# Reshaping a nanobody against a Helicobacter cupin

The site on this cupin, a protein from an unclassified Helicobacter, posed a problem of mixed chemistry. Its strands and loops set greasy side chains right beside amides and charged groups. A binder had to cover the first kind while leaving the second with hydrogen-bond partners or access to water.

Target sequence: MINWLNADFSKKVQFNKLVSSPASDEMQIVIPAGEEIKEHKSPSMIAIQVLKGEIELKVLCSMFTLKDGDMKVIDTGGVEHALKAKVDSVVRLSIYKK

Starting nanobody: QVQLVESGGGLVQPGGRLRLSCAASGFTFSTTLMQWYRQSPGTERELVAAILSILGWIDYGDSVKGRFTISRDNAKTTVYLEMNSLKPEDTATYYCSARINYENYWGRGTQVTVSS

Folding the sequences together gives this model.
């Protein structure tokens, strides 16, 4: 059994890979308020879901606000994106393998 | 099964350079947070550097920032630590770590000794 909300916000950004399968890797990202993950590209399709909190998500030139339960799919590899936490947040990142 | 094997440690003069390597297997390397920790006798392990390949994310401990560089080779599933301007206080056992399912998996470590 996996508790996706197991998080410590008194530290820096944390990454925990909680599931690994032939289809995807599933990563918990713990992002304290004001912290960010700067622009980068994924080689594959990803899904970004906020489990708790509020994230500003930049995808190319567009900005999205994601709150509890919101999910954004970036269905093409090589698309630049960045995340910034407005409040203490827990994010599920799904990284698809084909 | 997770396997981490460190190498490249040794004895070096202050101001010297070393390059540590950590060969990894048993997990998807590019999506796993890889870290270097170090420990001197009587102290707790301290984070030296971390890299998460899939996000292009790198972090360093304050005492090594600007002197050490973490990097990786995804094809060889190997993470590196280039250590420059070494000081006696950098003397420690250096451990490679993989962060999986809220747990750190550890190698056996490699000794770095900086001494005149």
């Amino acid at each position: 059994m996996i508790n996706w909300l197991n998080a410590d916000f008194s530290k820096k950004v944390q990454f925990n890979k909680l599931v690994s399968s032939p289809a995807s890797d599933e990563m918990q990202i713990v992002i304290p308020a004001g912290e960010e993950i700067k622009e980068h590209k994924s080689p594959s399709m990803i899904a970004i879901q906020v489990l708790k909190g509020e994230i500003e998500l930049k995808v190319l030139c567009s900005m999205f606000t994601l709150k509890d339960g919101d999910m954004k799919v970036i269905d093409t590899g090589g698309v630049e994106h960045a995340l910034k936490a407005k409040v203490d947040s827990v994010v599920r990142l799904s990284i698809y393998k084909k | 099964q997770v396997q981490l094997v460190e190498s490249g440690g040794g004895l070096v003069q202050p101001g010297g350079r070393l390059r540590l390597s950590c060969a990894a297997s048993g997990f998807t390397f590019s999506t796993t947070l890889m870290q270097w920790y170090r420990q001197s006798p009587g102290t707790e392990r301290e984070l030296v550097a971390a890299i998460l390949s899939i996000l292009g994310w790198i972090d360093y401990g304050d005492s090594v920032k600007g002197r050490f560089t973490i990097s990786r080779d995804n094809a060889k599933t190997t993470v590196y630590l280039e250590m420059n301007s070494l000081k006696p206080e950098d003397t420690a056992t250096y451990y490679c770590s993989a962060r999986i399912n809220y747990e750190n998996y550890w190698g056996r470590g490699t000794q770095v000794t900086v001494s005149s």

All structures and binding effects described here were computed, and none of these nanobodies was made or assayed. Residues are numbered sequentially along each chain, without an antibody numbering scheme. Each variant was built from the best design so far and compared with it.

## Tyr102 to Trp

The nanobody's Tyr102, in CDR3, lay against target Asn6, Asn16, Leu18 and Gln28, with hydrogen bonds to Gln28 and the backbone of Asn3. With Trp in its place, the variant was predicted to bind more tightly, and the substitution was kept.

Trp gave up the bond to Asn3 but held the other contacts and reached target Ile2. Its larger ring probably covered more of this partly greasy patch while still offering a hydrogen-bond donor.

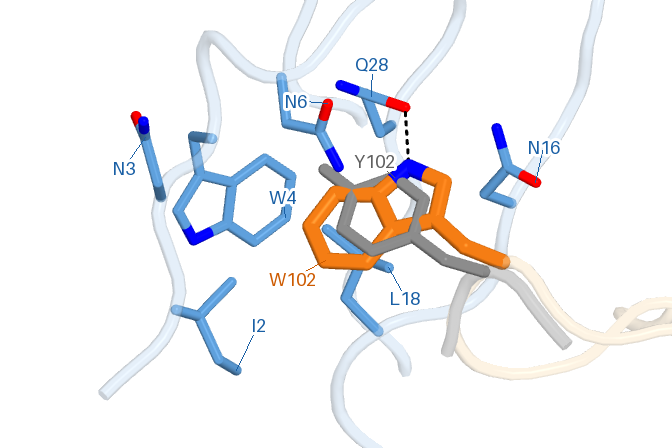
Tyr102 to Trp near target Ile2, Asn16, Leu18 and Gln28, with the old side chain gray, the new one orange and the target blue. These views use one predicted model apiece and draw its polar contacts as dashes; the description keeps to bonds found in a majority of the models.

## Leu33 to Gly and Leu55 to Val

Leu33 in CDR1 and Leu55 in CDR2 both touched target Phe15, and Leu55 also met His40. Changing them to Gly and Val put the variant far behind in the prediction.

No reliable binding pose emerged. Shrinking both leucines may have left Phe15 poorly covered.

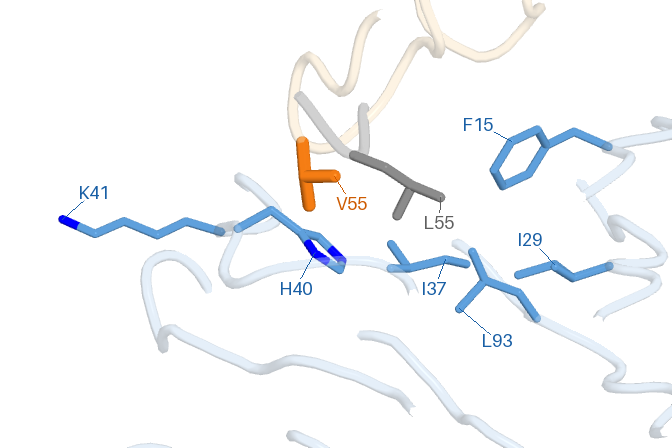
Leu55 to Val, laid onto the earlier design's pose, near target Phe15, His40 and Leu93.

## Thr28 to Ser, Leu33 to Ser and Arg99 to Ser

Thr28 in CDR1 made a backbone hydrogen bond to target Lys17, Leu33 rested on Phe15, and Arg99 in CDR3 hydrogen-bonded to Asn16. With Ser at all three positions, predicted binding was much weaker.

The model could not place this variant with confidence. Ser plausibly lacked both the bulk of Leu and the reach of Arg, though the effects could not be separated.

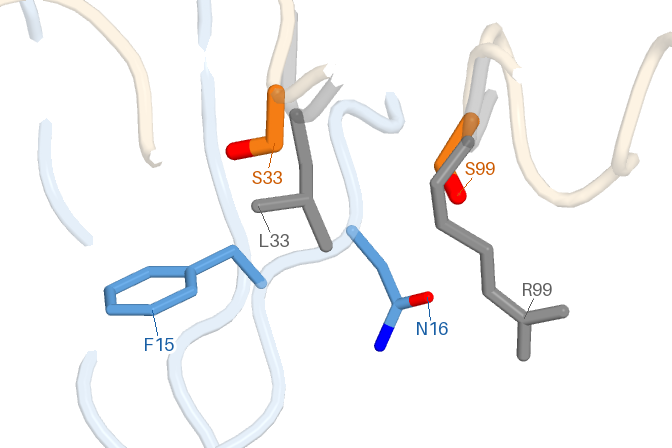
Arg99 to Ser and Leu33 to Ser, laid onto the earlier design's pose, beside target Phe15 and Asn16.

## Leu33 to Phe

Here Leu33, which lay against target Phe15, became Phe. The variant scored below the best design so far.

The new ring touched Phe15 just as Leu had, so the contacts did not explain the drop.

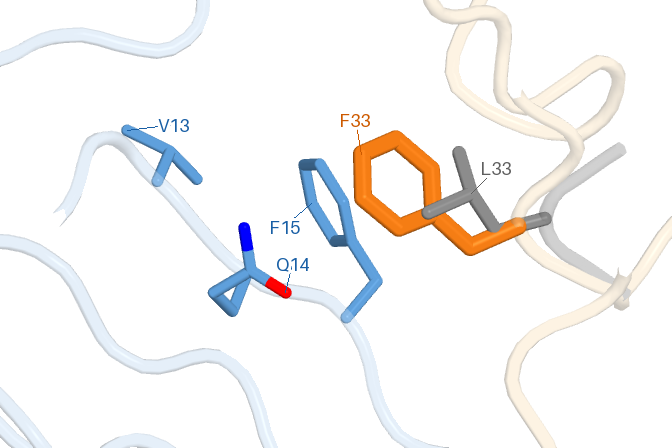
Leu33 to Phe beside target Val13, Gln14 and Phe15.

## Thr31 to Ile

Thr31 in CDR1 hydrogen-bonded to target Lys17 and Asp25 and nestled against Asp25 and Ile95. The Ile variant was predicted to bind more weakly.

Ile touched Lys17 and Asp25 without bonding to either. The nanobody's Thr28 and Thr32 also lost their bonds to Lys17, and Leu55 left Phe15, although small gains appeared elsewhere. The Thr hydroxyl probably helped organize this polar corner.

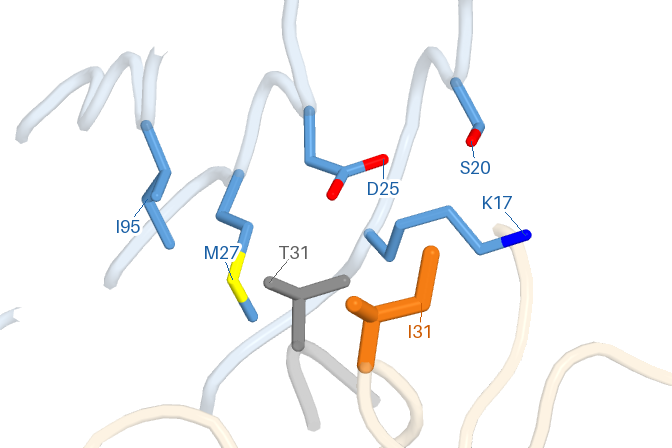
Thr31 to Ile among target Lys17, Asp25, Met27 and Ile95.

## Thr28 to Glu, Trp57 to Phe and Asn101 to Arg

Thr28 and CDR3's Asn101 both used their backbones to bond with target Lys17, while Trp57 in CDR2 leaned on Phe15. Replacing them with Glu, Arg and Phe, respectively, brought the variant out ahead in the prediction, and all three substitutions were carried forward.

Phe57 contacted target Val13 and Ile37 as well as Phe15, Arg101 lay along Leu18, and Glu28 only grazed Lys17. Meanwhile, the nanobody's Thr31 lost hold of Asp25 and Ile95. Broader hydrophobic contact may have outweighed that loss, but no single substitution could be credited.

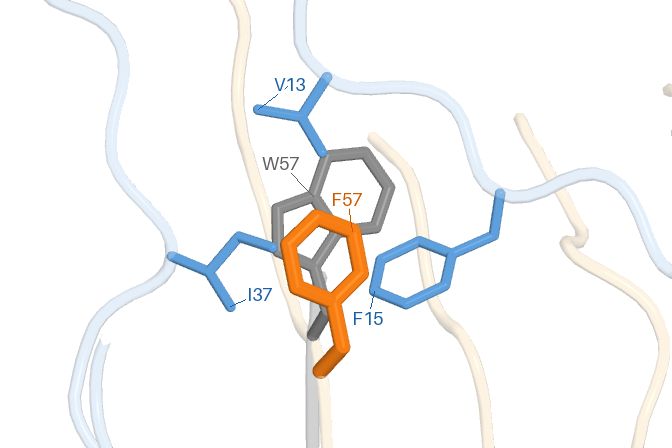
Trp57 to Phe beside target Val13, Phe15 and Ile37.

## Arg99 to Asn

Arg99, hydrogen-bonded to target Asn16, was shortened to Asn. This variant came out behind in the prediction.

The bond to Asn16 survived, leaving no obvious cause among the contacts. Arg's length or charge may have mattered.

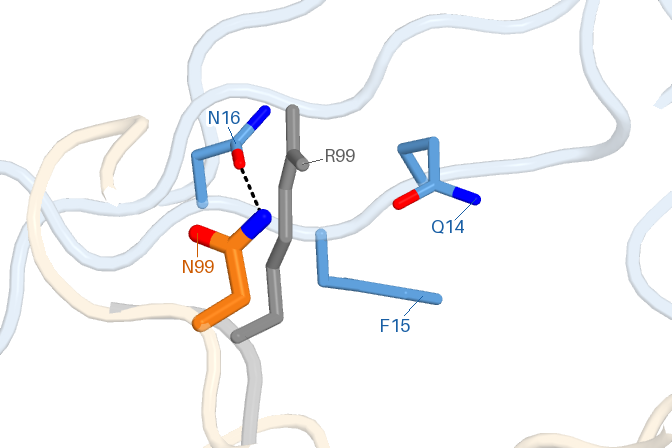
Arg99 to Asn near target Gln14, Phe15 and Asn16.

## Thr31 to Arg, Leu52 to Asp and Leu55 to Trp

Thr31 bonded to target Lys17, Leu52 in CDR2 touched Phe15, and Leu55 lay among Phe15, His40, Ser42 and Ile95. The variant carrying Arg, Asp and Trp at these positions scored far below the best design so far.

Its pose was uncertain. Arg beside a lysine, a carboxylate against an aromatic ring and an oversized Trp were all plausible liabilities.

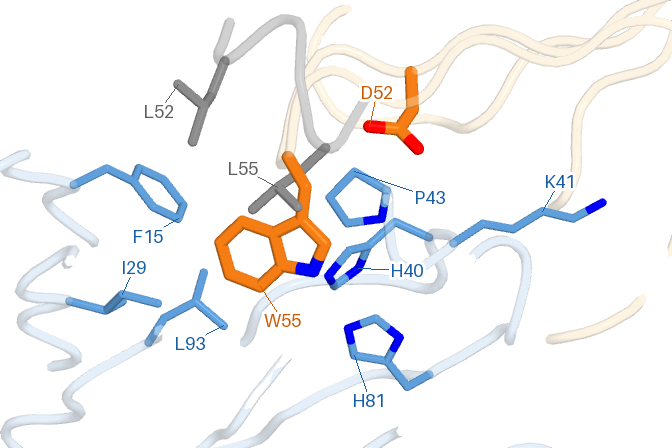
Leu55 to Trp and Leu52 to Asp near target Phe15, His40, Pro43 and Leu93.

## Ile54 to Trp

Ile54 in CDR2 sat against target Pro43 and Ile95. With Trp there, the nanobody was predicted to bind much more weakly.

Trp kept both partners and added Ser42 and Ile46, while the nanobody's Leu55 lost Ser42 and other contacts shifted. These changes did not account for so large a fall, though the bulky ring may have strained the fit. Touching more of the target was no guarantee of improvement.

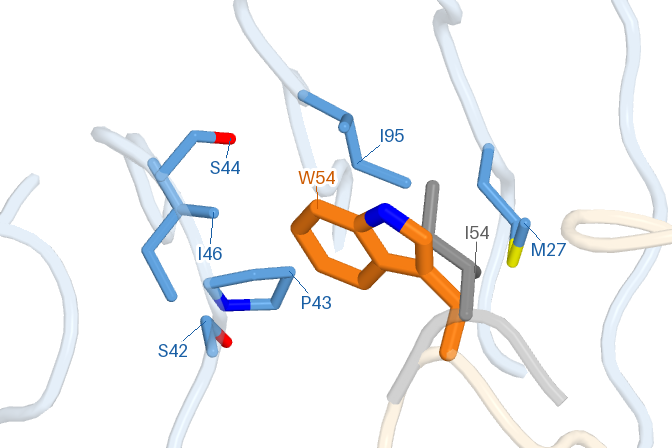
Ile54 to Trp among target Ser42, Pro43, Ile46 and Ile95.

## Leu33 to Val and Ile54 to Val

Leu33 now touched target Gln14 and Phe15, and Ile54 still met Pro43 and Ile95. Trimming both to Val left the variant far behind in the prediction.

No dependable pose was found. Val preserved the greasy character but may have been too short at one or both positions.

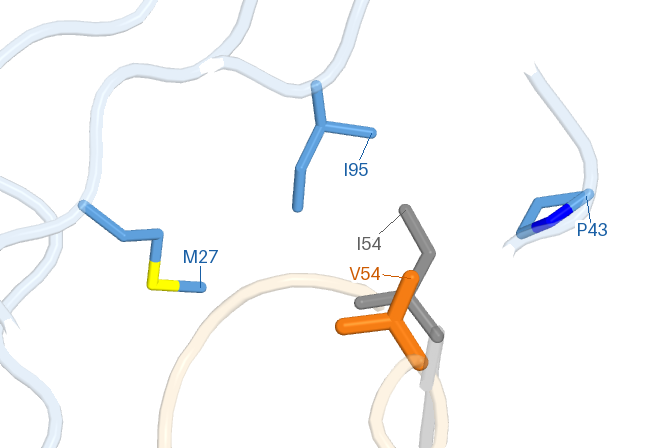
Ile54 to Val near target Met27, Pro43 and Ile95.

## Ile54 to Val, Asp59 to Asn and Arg99 to Tyr

Ile54 covered target Pro43 and Ile95, Asp59 in CDR2 sat near the like-charged Glu35, and Arg99 bonded to Asn16. With Val, Asn and Tyr in their places, predicted binding fell sharply.

The model settled on no convincing complex. Any relief from removing the negative charge was apparently outweighed by other losses.

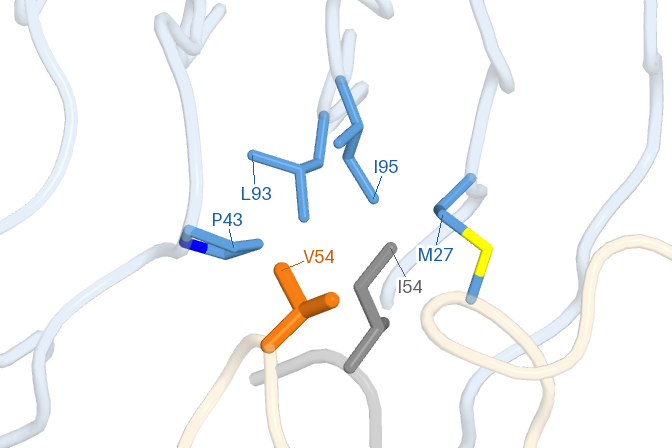
Ile54 to Val near target Pro43, Leu93 and Ile95.

## Thr31 to Ile and Leu52 to Gln

Thr31, bonded to target Lys17, became Ile, and Leu52, resting on Phe15, became Gln. The pair scored far below the best design so far.

The binding geometry was left unresolved. Taking a hydroxyl from a polar spot and putting an amide in a greasy one probably mismatched both.

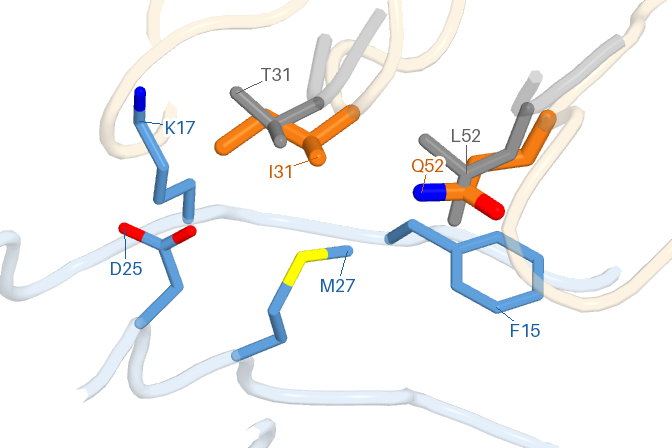
Thr31 to Ile and Leu52 to Gln near target Phe15, Lys17, Asp25 and Met27.

## Leu55 to Val and Ile100 to Glu

Leu55 contacted target Phe15, His40, Ser42 and Ile95, whereas Ile100 in CDR3 had no lasting contact with the target. The variant with Val55 and Glu100 was predicted to bind far more weakly.

Val stayed on Phe15 and made a backbone bond to His40, but no longer reached Ser42 or Ile95. Lost packing was a likely cause, although Glu100, still without a steady partner, could have disturbed its own loop.

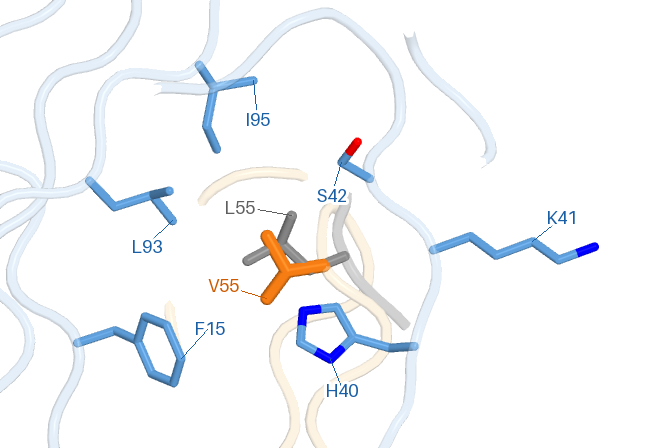
Leu55 to Val among target Phe15, His40, Ser42 and Ile95.

## Leu52 to Met and Ile54 to Leu

Leu52 lay on target Phe15, and Ile54 on Pro43 and Ile95. Exchanging them for Met and Leu put the variant far behind in the prediction.

Both kept their partners, Met52 added target Met27, and the nanobody's Asp59 gained a salt bridge to Lys12. Its Leu47 and Leu55 lost Lys12 and Ser42, respectively. The contacts offered no clear explanation, though exact side-chain shape may have mattered.

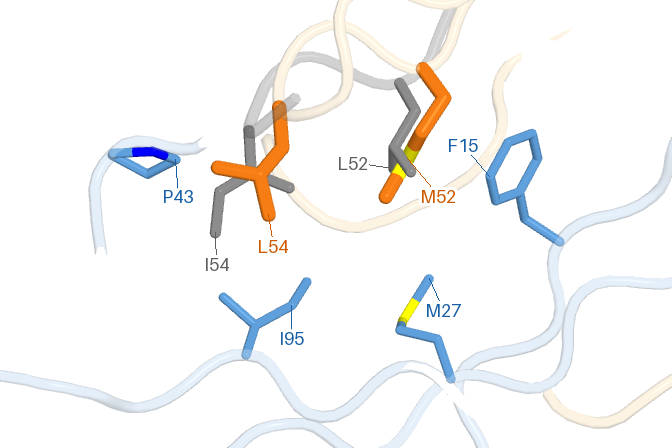
Ile54 to Leu and Leu52 to Met near target Phe15, Met27, Pro43 and Ile95.

## Arg99 to Leu and Trp102 to Thr

Arg99 bonded to target Asn16, while Trp102 spread over Asn6, Asn16, Leu18 and Gln28, bonding to Gln28 and the Asn6 backbone. With Leu99 and Thr102, the variant scored far below the best design so far.

It yielded no trustworthy pose. Leu's side chain could not hydrogen-bond, and Thr was presumably too small to replace the ring.

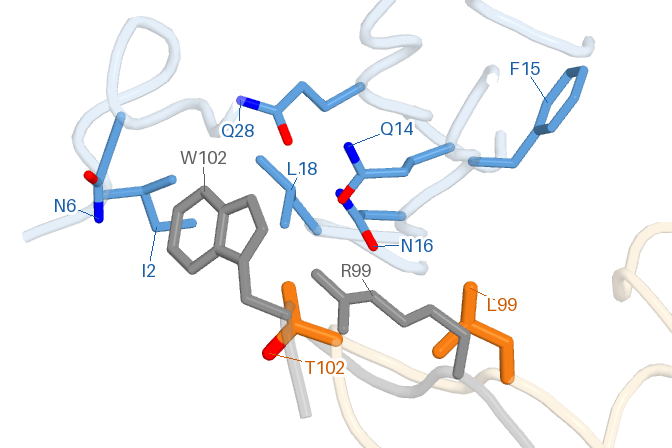
Trp102 to Thr and Arg99 to Leu near target Asn6, Asn16, Leu18 and Gln28.

## Leu33 to Arg and Asp59 to Asn

Leu33 rested against target Gln14 and Phe15, and Asp59 lay close to Glu35. Substituting Arg and Asn made predicted binding much weaker.

The nanobody's placement was again uncertain. A charge pressed against Phe15 may have been costly, but Asn59 was never tried alone.

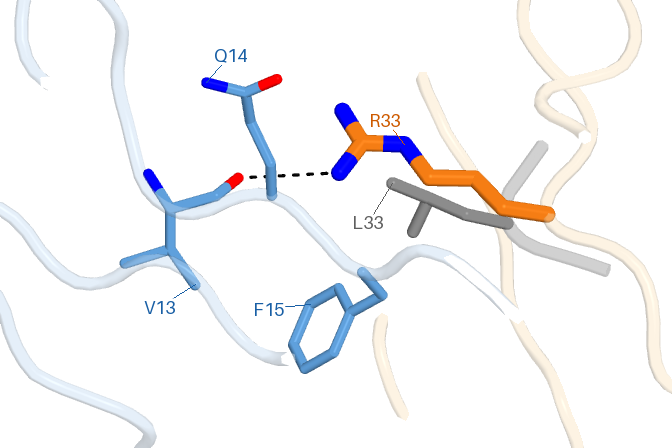
Leu33 to Arg beside target Val13, Gln14 and Phe15.

## Leu33 to Phe and Gly56 to Asp

Leu33 touched target Gln14 and Phe15, while Gly56 in CDR2 made no consistent contact. The variant with Phe33 and Asp56 was predicted to bind more tightly, and both substitutions were kept.

Phe33 had the same partners as Leu, and Asp56 found none. Elsewhere, the nanobody's Thr31, Leu52 and Leu55 gained target Asp25, Met27 and Pro43, respectively, while contacts with Lys12 and Ser42 lapsed. Phe33 alone had fallen behind in an earlier background, so the gain may have come from Asp56 adjusting the loop, from the intervening substitutions accommodating Phe, or from both.

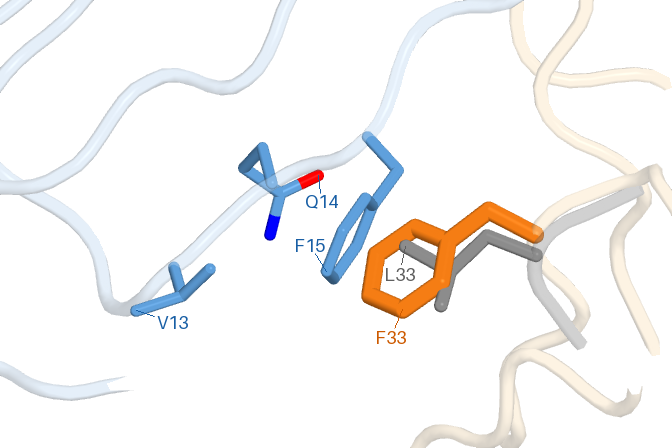
Leu33 to Phe next to target Val13, Gln14 and Phe15.

## The resulting design

The best design overall carried Glu28, Phe33, Asp56, Phe57, Arg101 and Trp102. It was predicted to bind far more tightly than the starting nanobody, with a confidently modelled interface.

Final nanobody: QVQLVESGGGLVQPGGRLRLSCAASGFEFSTTFMQWYRQSPGTERELVAAILSILDFIDYGDSVKGRFTISRDNAKTTVYLEMNSLKPEDTATYYCSARIRWENYWGRGTQVTVSS

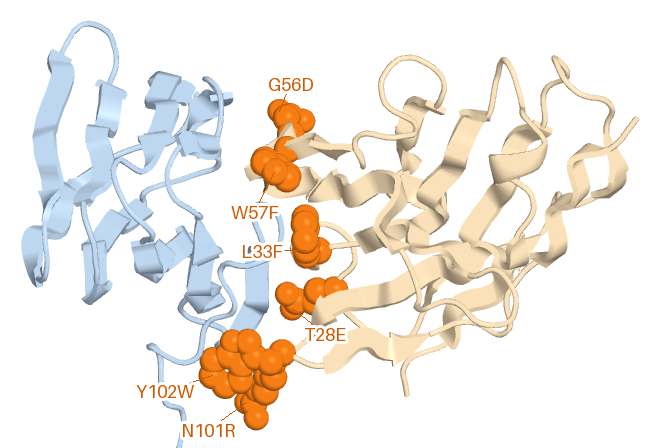
The whole final complex, with the target pale blue, the binder pale orange and side chains that differ from the start as orange spheres.

## What this target wants

The predictions favored a hydrophobic cluster around target Phe15, supplied by the nanobody's Phe33, Leu52, Leu55 and Phe57, with Ile54 covering Pro43 and Ile95. The choice of Phe or Leu at position 33 appeared to depend on the surrounding sequence. At position 102, they favored Trp, a broad ring that could cover target Ile2 and Leu18 and also bond to Gln28.

Along the polar edge, they favored keeping Thr31 to bond with target Lys17, as Thr32 also did, and Arg99 to bond with Asn16. In the final model, the nanobody's Glu28 formed salt bridges with Lys17 and Lys97, and Arg101 paired its backbone with Lys17 while lying on Leu18. Neither substitution was tested alone.

The predictions disfavored a greasy residue at position 31, a short amide at 99 and a bulky ring at 54. Variants that shrank the hydrophobic cluster or put polar or charged groups into it also fared badly, although each combined several substitutions. Even the conservative pair of swaps at positions 52 and 54 fell far behind, suggesting that this site needed the right shape as well as the right chemistry.